Engineer: The target is a transglycosylase SLT domain-containing protein from a Rhodospirillaceae bacterium: MSIDEWVNFLNWLVYGGGALLAIGLWRKQGKKTGGVDVSDSQPFDSIKQQFQADQYAPYSAEATQLFATAAPYAKVSPAWSTQRQLHRLLEKESAGWVGIPNYTYGQGKAGQRHGSDISKPRNRARWVNVHAELKQGIIGAKSTATGLGQLLLGNTKIYYPEKELGIGDAFNEAVGFLSYIKDRYGSPAAALDFHDRQGWY

The starting antibody Fv, with its heavy chain (HC) and light chain (LC) each numbered sequentially, is: VH: EVQLVESGGGLVQPGGSLRLSCAASGFDIEDNKMHWVRQAPGKGLEWVGWIRVDMGLKDYADSVKGRFTISADTSKNTAYLQMNSLRAEDTAVYYCARQNGVKMYWGQGTLVTVSS VL: DIQMTQSPSSLSASVGDRVTITCRASQDVRFLVAWYQQKPGKAPKLLIYSANYLDSGVPSRFSGSGSGTDFTLTISSLQPEDFATYYCQQTDDNPLTFGQGTKVEIK

Modelled complex:
């Protein structure tokens, strides 16, 4: 990465994501100061407020910023945020719709959403009930897949920073998506390759 | 050559403690998910927990939460299962296993007997 | 947690028989089911991963099929070394869960 690319990336993180520089400084300070960084507090409310959109369209600057901010929490490189394979997976799993339920709550093929046309606010409002059921461990469909990465409920309890409480929150879902990909496949390219062969990831 | 060798099993009284070891060779445990799975005599397989050191992640079965702790020493390439407050129903052969992608590979197991 | 229900719990068969073991998940697990063989006093051995891929060195008489919630392990012509207990496992969601096992005995 050239100095210009790095400066542009840092500027984007500072003005758009902000938290990545602070998180990076915490990790460096914690490593030098010993124990503080190991159990550090998290400014999650501040970061979550930065990411309040209903959709982070694949390949958009907004999705890239979300992933770049999420990357350190998932212990992956911020360079993942621009990888075409990551955005292709986002497109296939959710089209970037935050908190989207599994398509089995609604009718039809992969990519269809609970209720009906997701461009209508009334349909997205119904997701609040699905989110509440998932947070309580109540399963009303064949699959508990949810959110940007369509993680199953048990996986949200592992990979979301706030576990099942993060269901419907863009930042939790982005961290969980990246963490799941790293843990299961190692990279977005490997995850996409598996998905293309199997139809799922 | 990939190998997993469990050790530390034995006879222990209820309420007692025991630490199992899983010495790994042929791969680094730091960036591999390491599992513990147990099998009571004449019974099926029960997942106990896992650790992923490089990601700082762990998980435990509800039946052992609060009593068992999984840890690792990457300098010795060894995973550990610390078992406290042991009960008779914890009697089992304990296996460690490496998850490599979607596959799991197992060690030979070590027997833990919890009996008065 | 995702429950895995195996059927039958045991069966008796002769050398040369076709054997079929089924596994049902309480929730859609896509293709993420593994099958293991276990002989008395030994660790489980991986046979099948991702529903239908044979692990290296597994004889071709073993095959797996299924997706979603219903999965099958088939042994096309049972051999003497195949008398063992077989387990399915889902690897899609945490925690990982196993079927209760199917014991294949000589008739």
């Amino acid at each position: 990465m050239s100095i210009d690319e790095w400066v542009n990336f840092l500027n984007w993180l500072v003005y758009g994501g902000g938290a990545l520089l602070a998180i990076g400084l915490w990790r460096k300070q914690g490593k030098k100061t010993g124990g503080v960084d190991v159990s550090d507090s998290q400014p999650f409310d501040s970061i979550k407020q930065q990411f309040q959109a209903d959709q982070y369209a694949p390949y958009s600057a907004e999705a890239t910023q979300l992933f770049a901010t999420a990357a350190p929490y998932a212990k992956v490189s911020p360079a993942w945020s621009t990888q075409r394979q990551l955005h292709r997976l986002l497109e296939k799993e959710s089209a970037g719709w935050v908190g989207i339920p599994n398509y089995t709550y609604g009718q039809g093929k992969a990519g269809q959403r609970h209720g009906s046309d997701i461009s209508k606010p009334r349909n997205r409002a119904r997701w609040v009930n699905v989110h509440a059921e998932l947070k309580q461990g109540i399963i009303g469909a064949k699959s508990t897949a949810t959110g940007l990465g369509q993680l199953l409920l048990g996986n949200t309890k592992i990979y979301y920073p706030e576990k099942e409480l993060g269901i419907g929150d863009a930042f939790n879902e982005a961290v969980g998506f990246l963490s799941y990909i790293k843990d299961r496949y190692g990279s977005p390219a490997a995850a996409l390759d598996f998905h293309d062969r199997q139809g799922w990831y | 050559e990939v190998q997993l060798v469990e050790s530390g099993g034995g006879l222990v009284q209820p309420g007692g403690s025991l630490r199992l070891s899983c010495a790994a060779s042929g791969f680094d445990i730091e960036d591999n998910k390491m599992h513990w799975v147990r099998q009571a005599p004449g019974k099926g397989l029960e997942w106990v927990g896992w650790i992923r050191v490089d990601m700082g992640l762990k998980d435990y079965a509800d039946s052992v939460k609060g009593r068992f702790t999984i840890s690792a020493d990457t300098s010795k390439n060894t995973a550990y299962l610390q078992m406290n407050s042991l009960r008779a129903e914890d009697t089992a052969v304990y296996y460690c296993a490496r998850q490599n992608g979607v596959k799991m590979y197992w060690g030979q197991g070590t027997l833990v007997t919890v009996s008065s | 947690d995702i429950q895995m229900t195996q059927s039958p719990s045991s069966l008796s068969a002769s050398v040369g028989d076709r054997v079929t073991i089924t596994c049902r998940a309480s929730q859609d697990v896509r293709f993420l089911v593994a099958w293991y063989q276990q002989k008395p006093g030994k660790a489980p051995k991986l046979l099948i991963y991702s529903a239908n891929y044979l692990d290296s060195g597994v004889p071709s008489r073993f095959s797996g099929s299924g997706s979603g919630t219903d999965f099958t392990l088939t042994i096309s012509s049972l051999q003497p070394e195949d008398f063992a207990t077989y387990y399915c496992q889902q690897t899609d969601d945490n925690p990982l869960t196993f079927g209760q096992g199917t014991k294949v005995e000589i008739k």

Analyst: All structures and binding effects here are model predictions, so experiments might show something different.

Engineer: How does the first variant fare, with LC L32N, Y53G and D92S?

Analyst: It scores far below the starting design, which remains the parent sequence. In the parent, LC L32 rests against target R184 and F194, LC Y53 hydrogen-bonds to target Q198, and LC D92 touches target L152 while its backbone bonds to N155. The variant has no reliably predicted placement. Losing a hydrophobic contact and a polar one together could be costly, but the blame can't be assigned to any one edit.

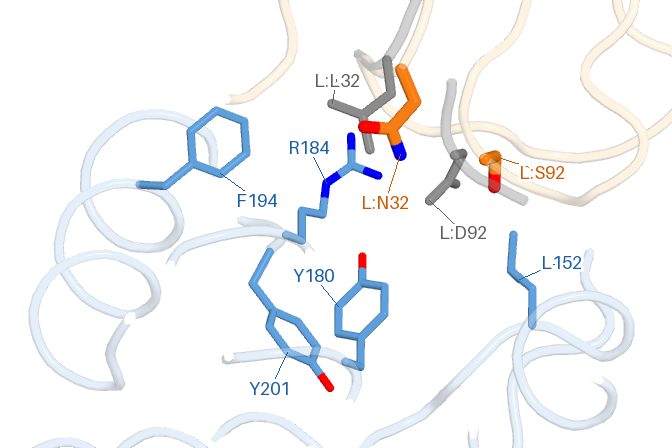
LC D92S and L32N, laid onto the parent's pose near target L152, Y180, R184 and F194, with old side chains gray, new ones orange and target residues blue. Here and below, any dashes link polar atoms that lie close in one sampled model; the discussion ignores those that don't recur across predictions.

Engineer: What about HC L57H on its own?

Analyst: That scores far below the parent sequence. HC L57, in CDR-H2, lies against target Y159, and with histidine the model can't settle on a binding position. I infer that this aromatic surface suits a nonpolar leucine better than a polar ring.

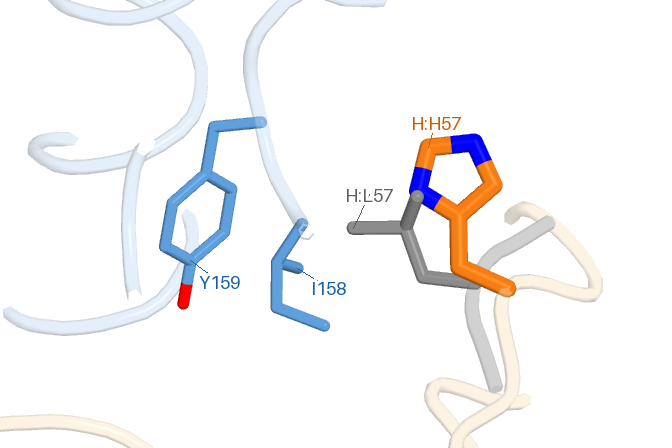
HC L57H, laid onto the parent's pose beside target I158 and Y159.

Engineer: And LC R30V, in CDR-L1?

Analyst: The variant lands far below the parent sequence. LC R30 lies along target W200 and hydrogen-bonds to the backbone of target Y201. Valine is much shorter, and its side chain can't donate a hydrogen bond. No dependable complex emerges, which suggests that arginine's reach and polar tip both have a use here.

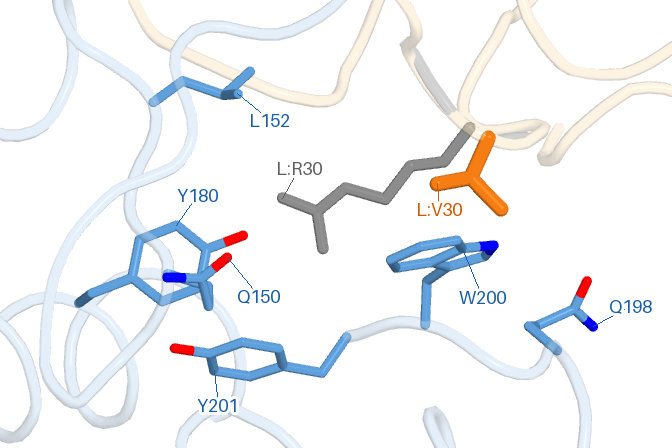
LC R30V, laid onto the parent's pose, with target residues including Q198, W200 and Y201.

Engineer: What happens with HC M55D, HC D59F and LC N94D together?

Analyst: They score far below the parent sequence. HC M55 nestles against target S179, K182 and D183, whereas aspartate leaves that patch and only grazes target K75. HC F59 still touches target I158. LC D94 gains a salt bridge to target R184 and keeps its backbone bond to target N155, but loses the side-chain bond there. The binder also shifts, breaking the hydrogen bonds from HC R52 and LC R30 to the target backbone. The new charge pair apparently doesn't make up for all that.

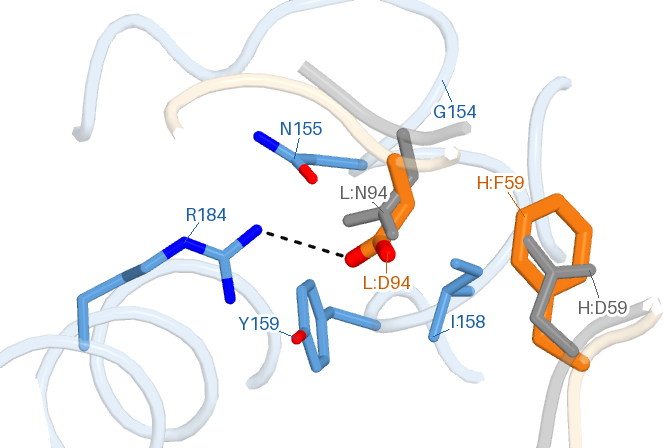
LC N94D and HC D59F, with target G154, N155, I158, Y159 and R184.

Engineer: What does HC D59F do alone?

Analyst: Even alone, it scores far below the parent sequence. Both side chains contact target I158, so phenylalanine might seem the natural partner. But the binder moves, and distant LC Q27 loses its contact with target S143 and its bond to the T144 backbone. Perhaps the ring is too bulky to fit without tilting the Fv. That also relieves the closeness of two positive charges, HC R52 and target K182, yet it isn't enough.

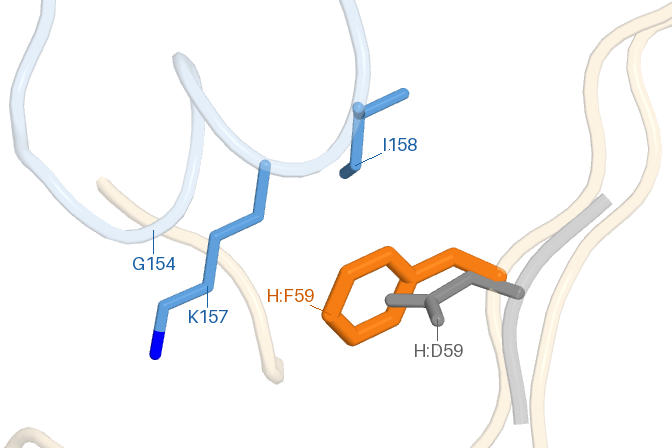
HC D59F, with target G154, K157 and I158.

Engineer: How about LC D28A?

Analyst: This one scores above the parent sequence and takes its place. LC position 28 bonds backbone to backbone with target K142, and alanine keeps that bond while giving up the packing against the lysine. Elsewhere, HC V102 in CDR-H3 comes into contact with target R184, Y185 and F194. The predicted gain may come from that closer seating, though the local contacts don't show why it happens.

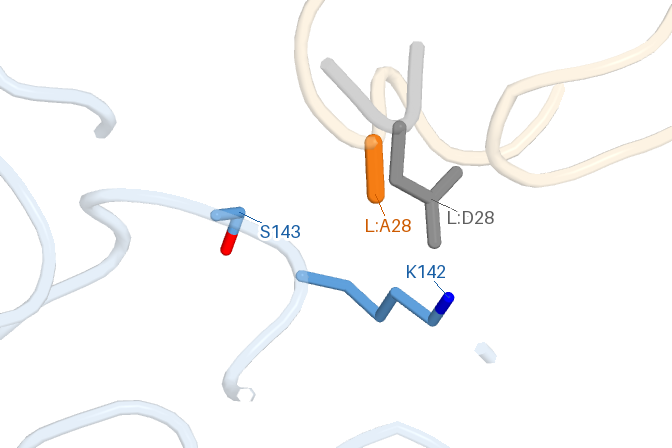
LC D28A, with target K142 and S143.

Engineer: With that alanine in place, what does LC D92R do?

Analyst: It falls far below the parent sequence and is dropped. Arginine keeps the contact with target L152 and the backbone bond to N155, but loses the hydrogen bond that the aspartate now makes to target Y180. Other contacts go too: LC A28 loses its bond to target K142, LC Q27 its packing against T144, and LC Y53 its packing against Q198. In this setting, the long positive side chain seems to unsettle the LC loops.

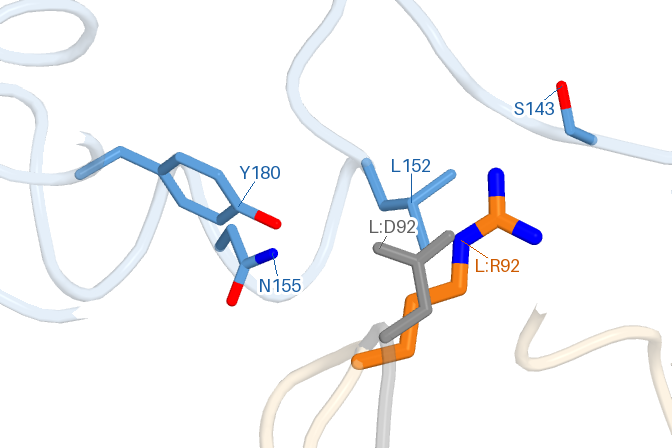
LC D92R, with target S143, L152, N155 and Y180.

Engineer: And if LC D92R comes with HC V102L and LC T91D?

Analyst: That variant scores above the parent sequence, so all three edits carry forward. LC T91 offers target R184 only a backbone bond, while D91 keeps it and adds packing and a salt bridge. HC L102 stays against target R184 and F194, though no longer Y185. LC R92 again lacks the bond to target Y180, but now reaches the backbone of Q150.

The acid at LC 91 may both secure target R184 and offset the neighboring positive charge. Neither companion edit appears alone, so the credit belongs to the combination. The effect of LC D92R evidently depends on its surroundings.

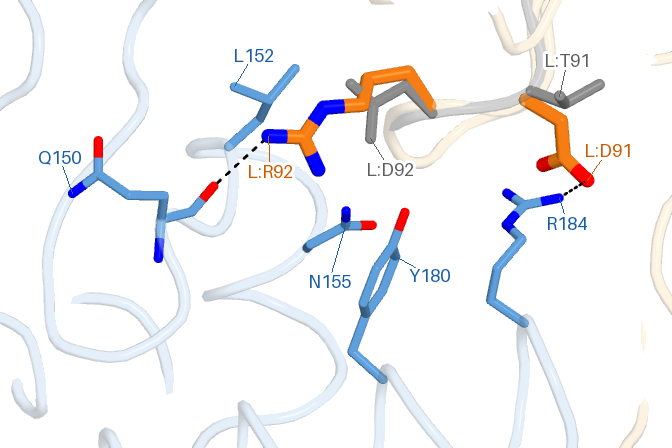
LC D92R and T91D, with target Q150, L152, N155, Y180 and R184.

Engineer: What comes of LC A28I?

Analyst: It scores about level with the parent sequence, and alanine stays. Isoleucine preserves the backbone bond to target K142 and adds contacts with K142 and Y201. Those bring no clear predicted benefit, which fits a position that works mainly through its backbone.

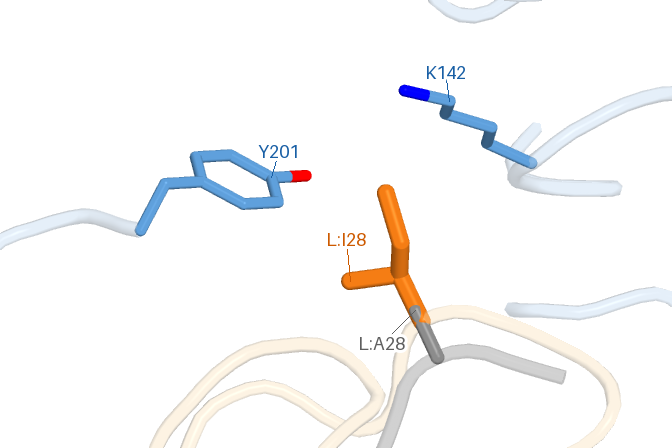
LC A28I, with target K142 and Y201.

Engineer: How do HC L57S, LC S50K and LC D93Y fare as a set?

Analyst: Far below the parent sequence is where they score, and the model can't place the binder with any certainty. In the parent, HC L57 covers target Y159, and LC S50 sits against target F194 with a backbone bond to Q198. LC D93 touches target L152 and G154 and accepts hydrogen bonds from the backbone of G154 and N155. Serine shrinks the leucine's nonpolar surface, while lysine and tyrosine put bulk where small residues fit. Any of these could be responsible.

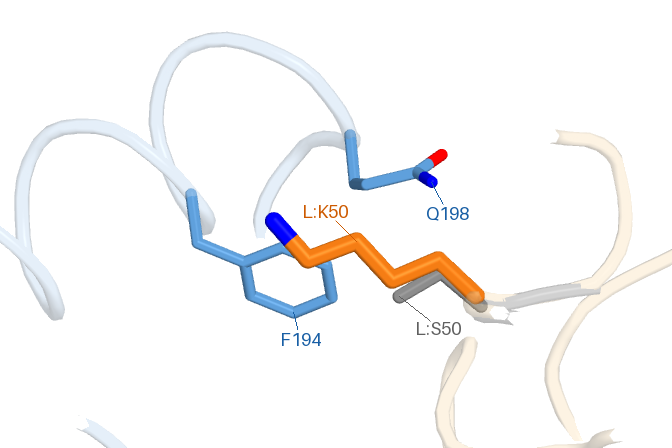
LC S50K, laid onto the parent's pose near target F194 and Q198.

Engineer: What about LC A28D, F31Y and L96T?

Analyst: The set scores above the parent sequence and becomes the new one. LC F31 touches only target Q198. Tyrosine keeps that contact, adds packing against H195 and W200, and hydrogen-bonds to Y185 and H195, so its ring and hydroxyl both find partners. LC R30 also regains contact with target W200, although LC S50 leaves F194 and LC N94 loses its side-chain bond to N155.

LC D28 restores the starting residue with the same backbone bond, so alanine isn't essential there. LC 96 has no lasting target contact with either side chain. The tyrosine is the likeliest source of the gain, but no variant isolates it.

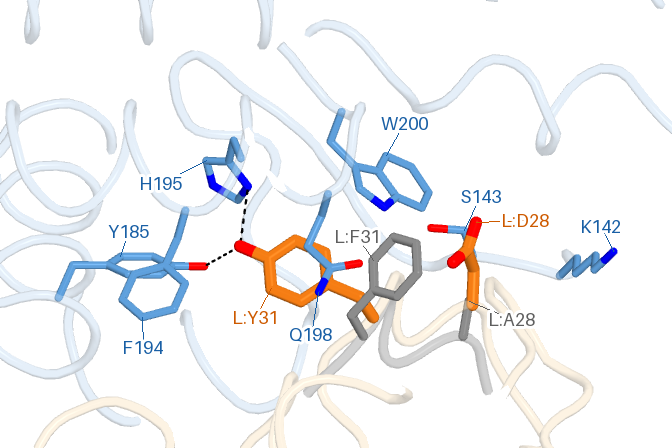
LC F31Y and A28D, with target residues including K142, Y185, H195, Q198 and W200.

Engineer: Where does LC R30F come out?

Analyst: Below the parent sequence, so arginine stays. LC R30 now forms a salt bridge with target E93 as well as lying against W200. Phenylalanine gives up both and touches H195 instead. LC Y31 also loses its bond to target Y185, and LC S50 its backbone bond to Q198. Taken with the valine result, this suggests that a hydrophobic side chain can't replace arginine's charge and hydrogen bonding.

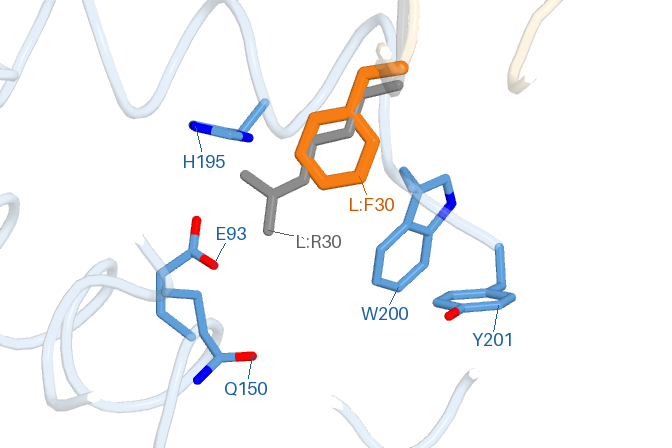
LC R30F, with target E93, Q150, H195, W200 and Y201.

Engineer: And HC L57N?

Analyst: It scores far below the parent sequence, with no trustworthy docked arrangement. Asparagine is close to leucine in size but polar, so the contact with target Y159 probably depends on nonpolar character. That reading also fits histidine, and serine in its combined variant.

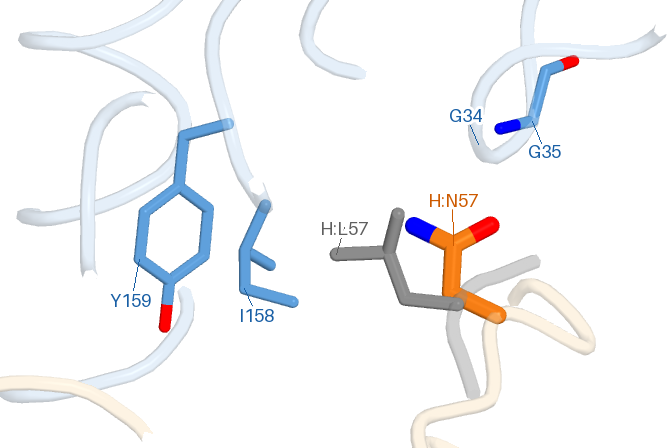
HC L57N, laid onto the parent's pose, with target residues including I158 and Y159.

Engineer: What is the result of HC L102F, LC D91E and LC R92K?

Analyst: Together they score far below the parent sequence. HC F102 adds target Y185 to the contacts with R184 and F194. LC E91 keeps the salt bridge and backbone bond to target R184 but no longer packs against it. LC K92 trades the bond to the target Q150 backbone for one to Y180. Meanwhile, LC Y31 loses its bond to target Y185. The charges are unchanged, so side-chain length and shape may be the issue, although these modest contact changes don't fully explain so large a drop.

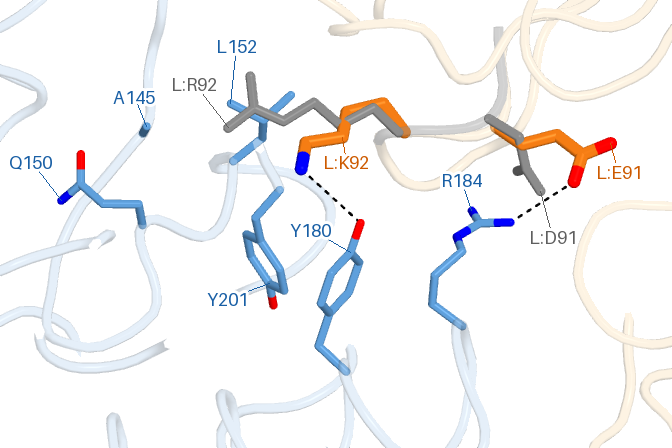
LC R92K and D91E, with target residues including Q150, L152, Y180 and R184.

Engineer: Which design comes out best overall?

Analyst: The one carrying HC V102L and LC F31Y, T91D, D92R and L96T. It scores far above the starting design, and its interface is predicted with confidence: VH: EVQLVESGGGLVQPGGSLRLSCAASGFDIEDNKMHWVRQAPGKGLEWVGWIRVDMGLKDYADSVKGRFTISADTSKNTAYLQMNSLRAEDTAVYYCARQNGLKMYWGQGTLVTVSS VL: DIQMTQSPSSLSASVGDRVTITCRASQDVRYLVAWYQQKPGKAPKLLIYSANYLDSGVPSRFSGSGSGTDFTLTISSLQPEDFATYYCQQDRDNPTTFGQGTKVEIK

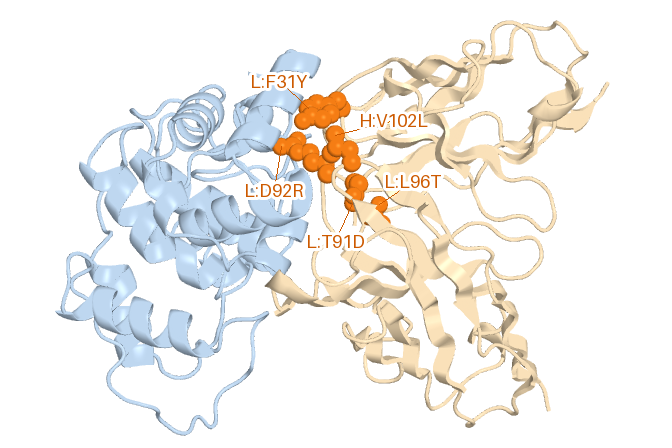
The whole final complex, with the target pale blue, the binder pale orange and the side chains that differ from the start as orange spheres.

Engineer: What does this target want from a binder?

Analyst: On the HC, the predictions favor nonpolar side chains that fit closely: L57 against target Y159, W50 against I158, M55 against the S179, K182 and D183 patch, and L102 against R184 and F194. Salt bridges surround these, from HC K33 and R52 to target D183 and from HC D54 to K182. Of these positions, HC 57 has the most direct support.

On the LC, they favor arginine at 30 for target E93 and W200, and a hydroxyl-bearing ring at 31 for Y185 and H195. They also favor a short acid at LC 91 for target R184, accompanied by arginine at 92 reaching Q150, though the choices at 31, 91 and 92 succeed only within combinations. LC D93 and N94 hold the target's G154 and N155 segment, while LC 28 bonds through its backbone and tolerates varied side chains.

The predictions argue against polar replacements at HC 57, a bulky ring at HC 59, hydrophobic replacements at LC 30, and arginine at LC 92 without its companion edits. An added contact is worth little if it disturbs how the rest of the Fv sits on the target.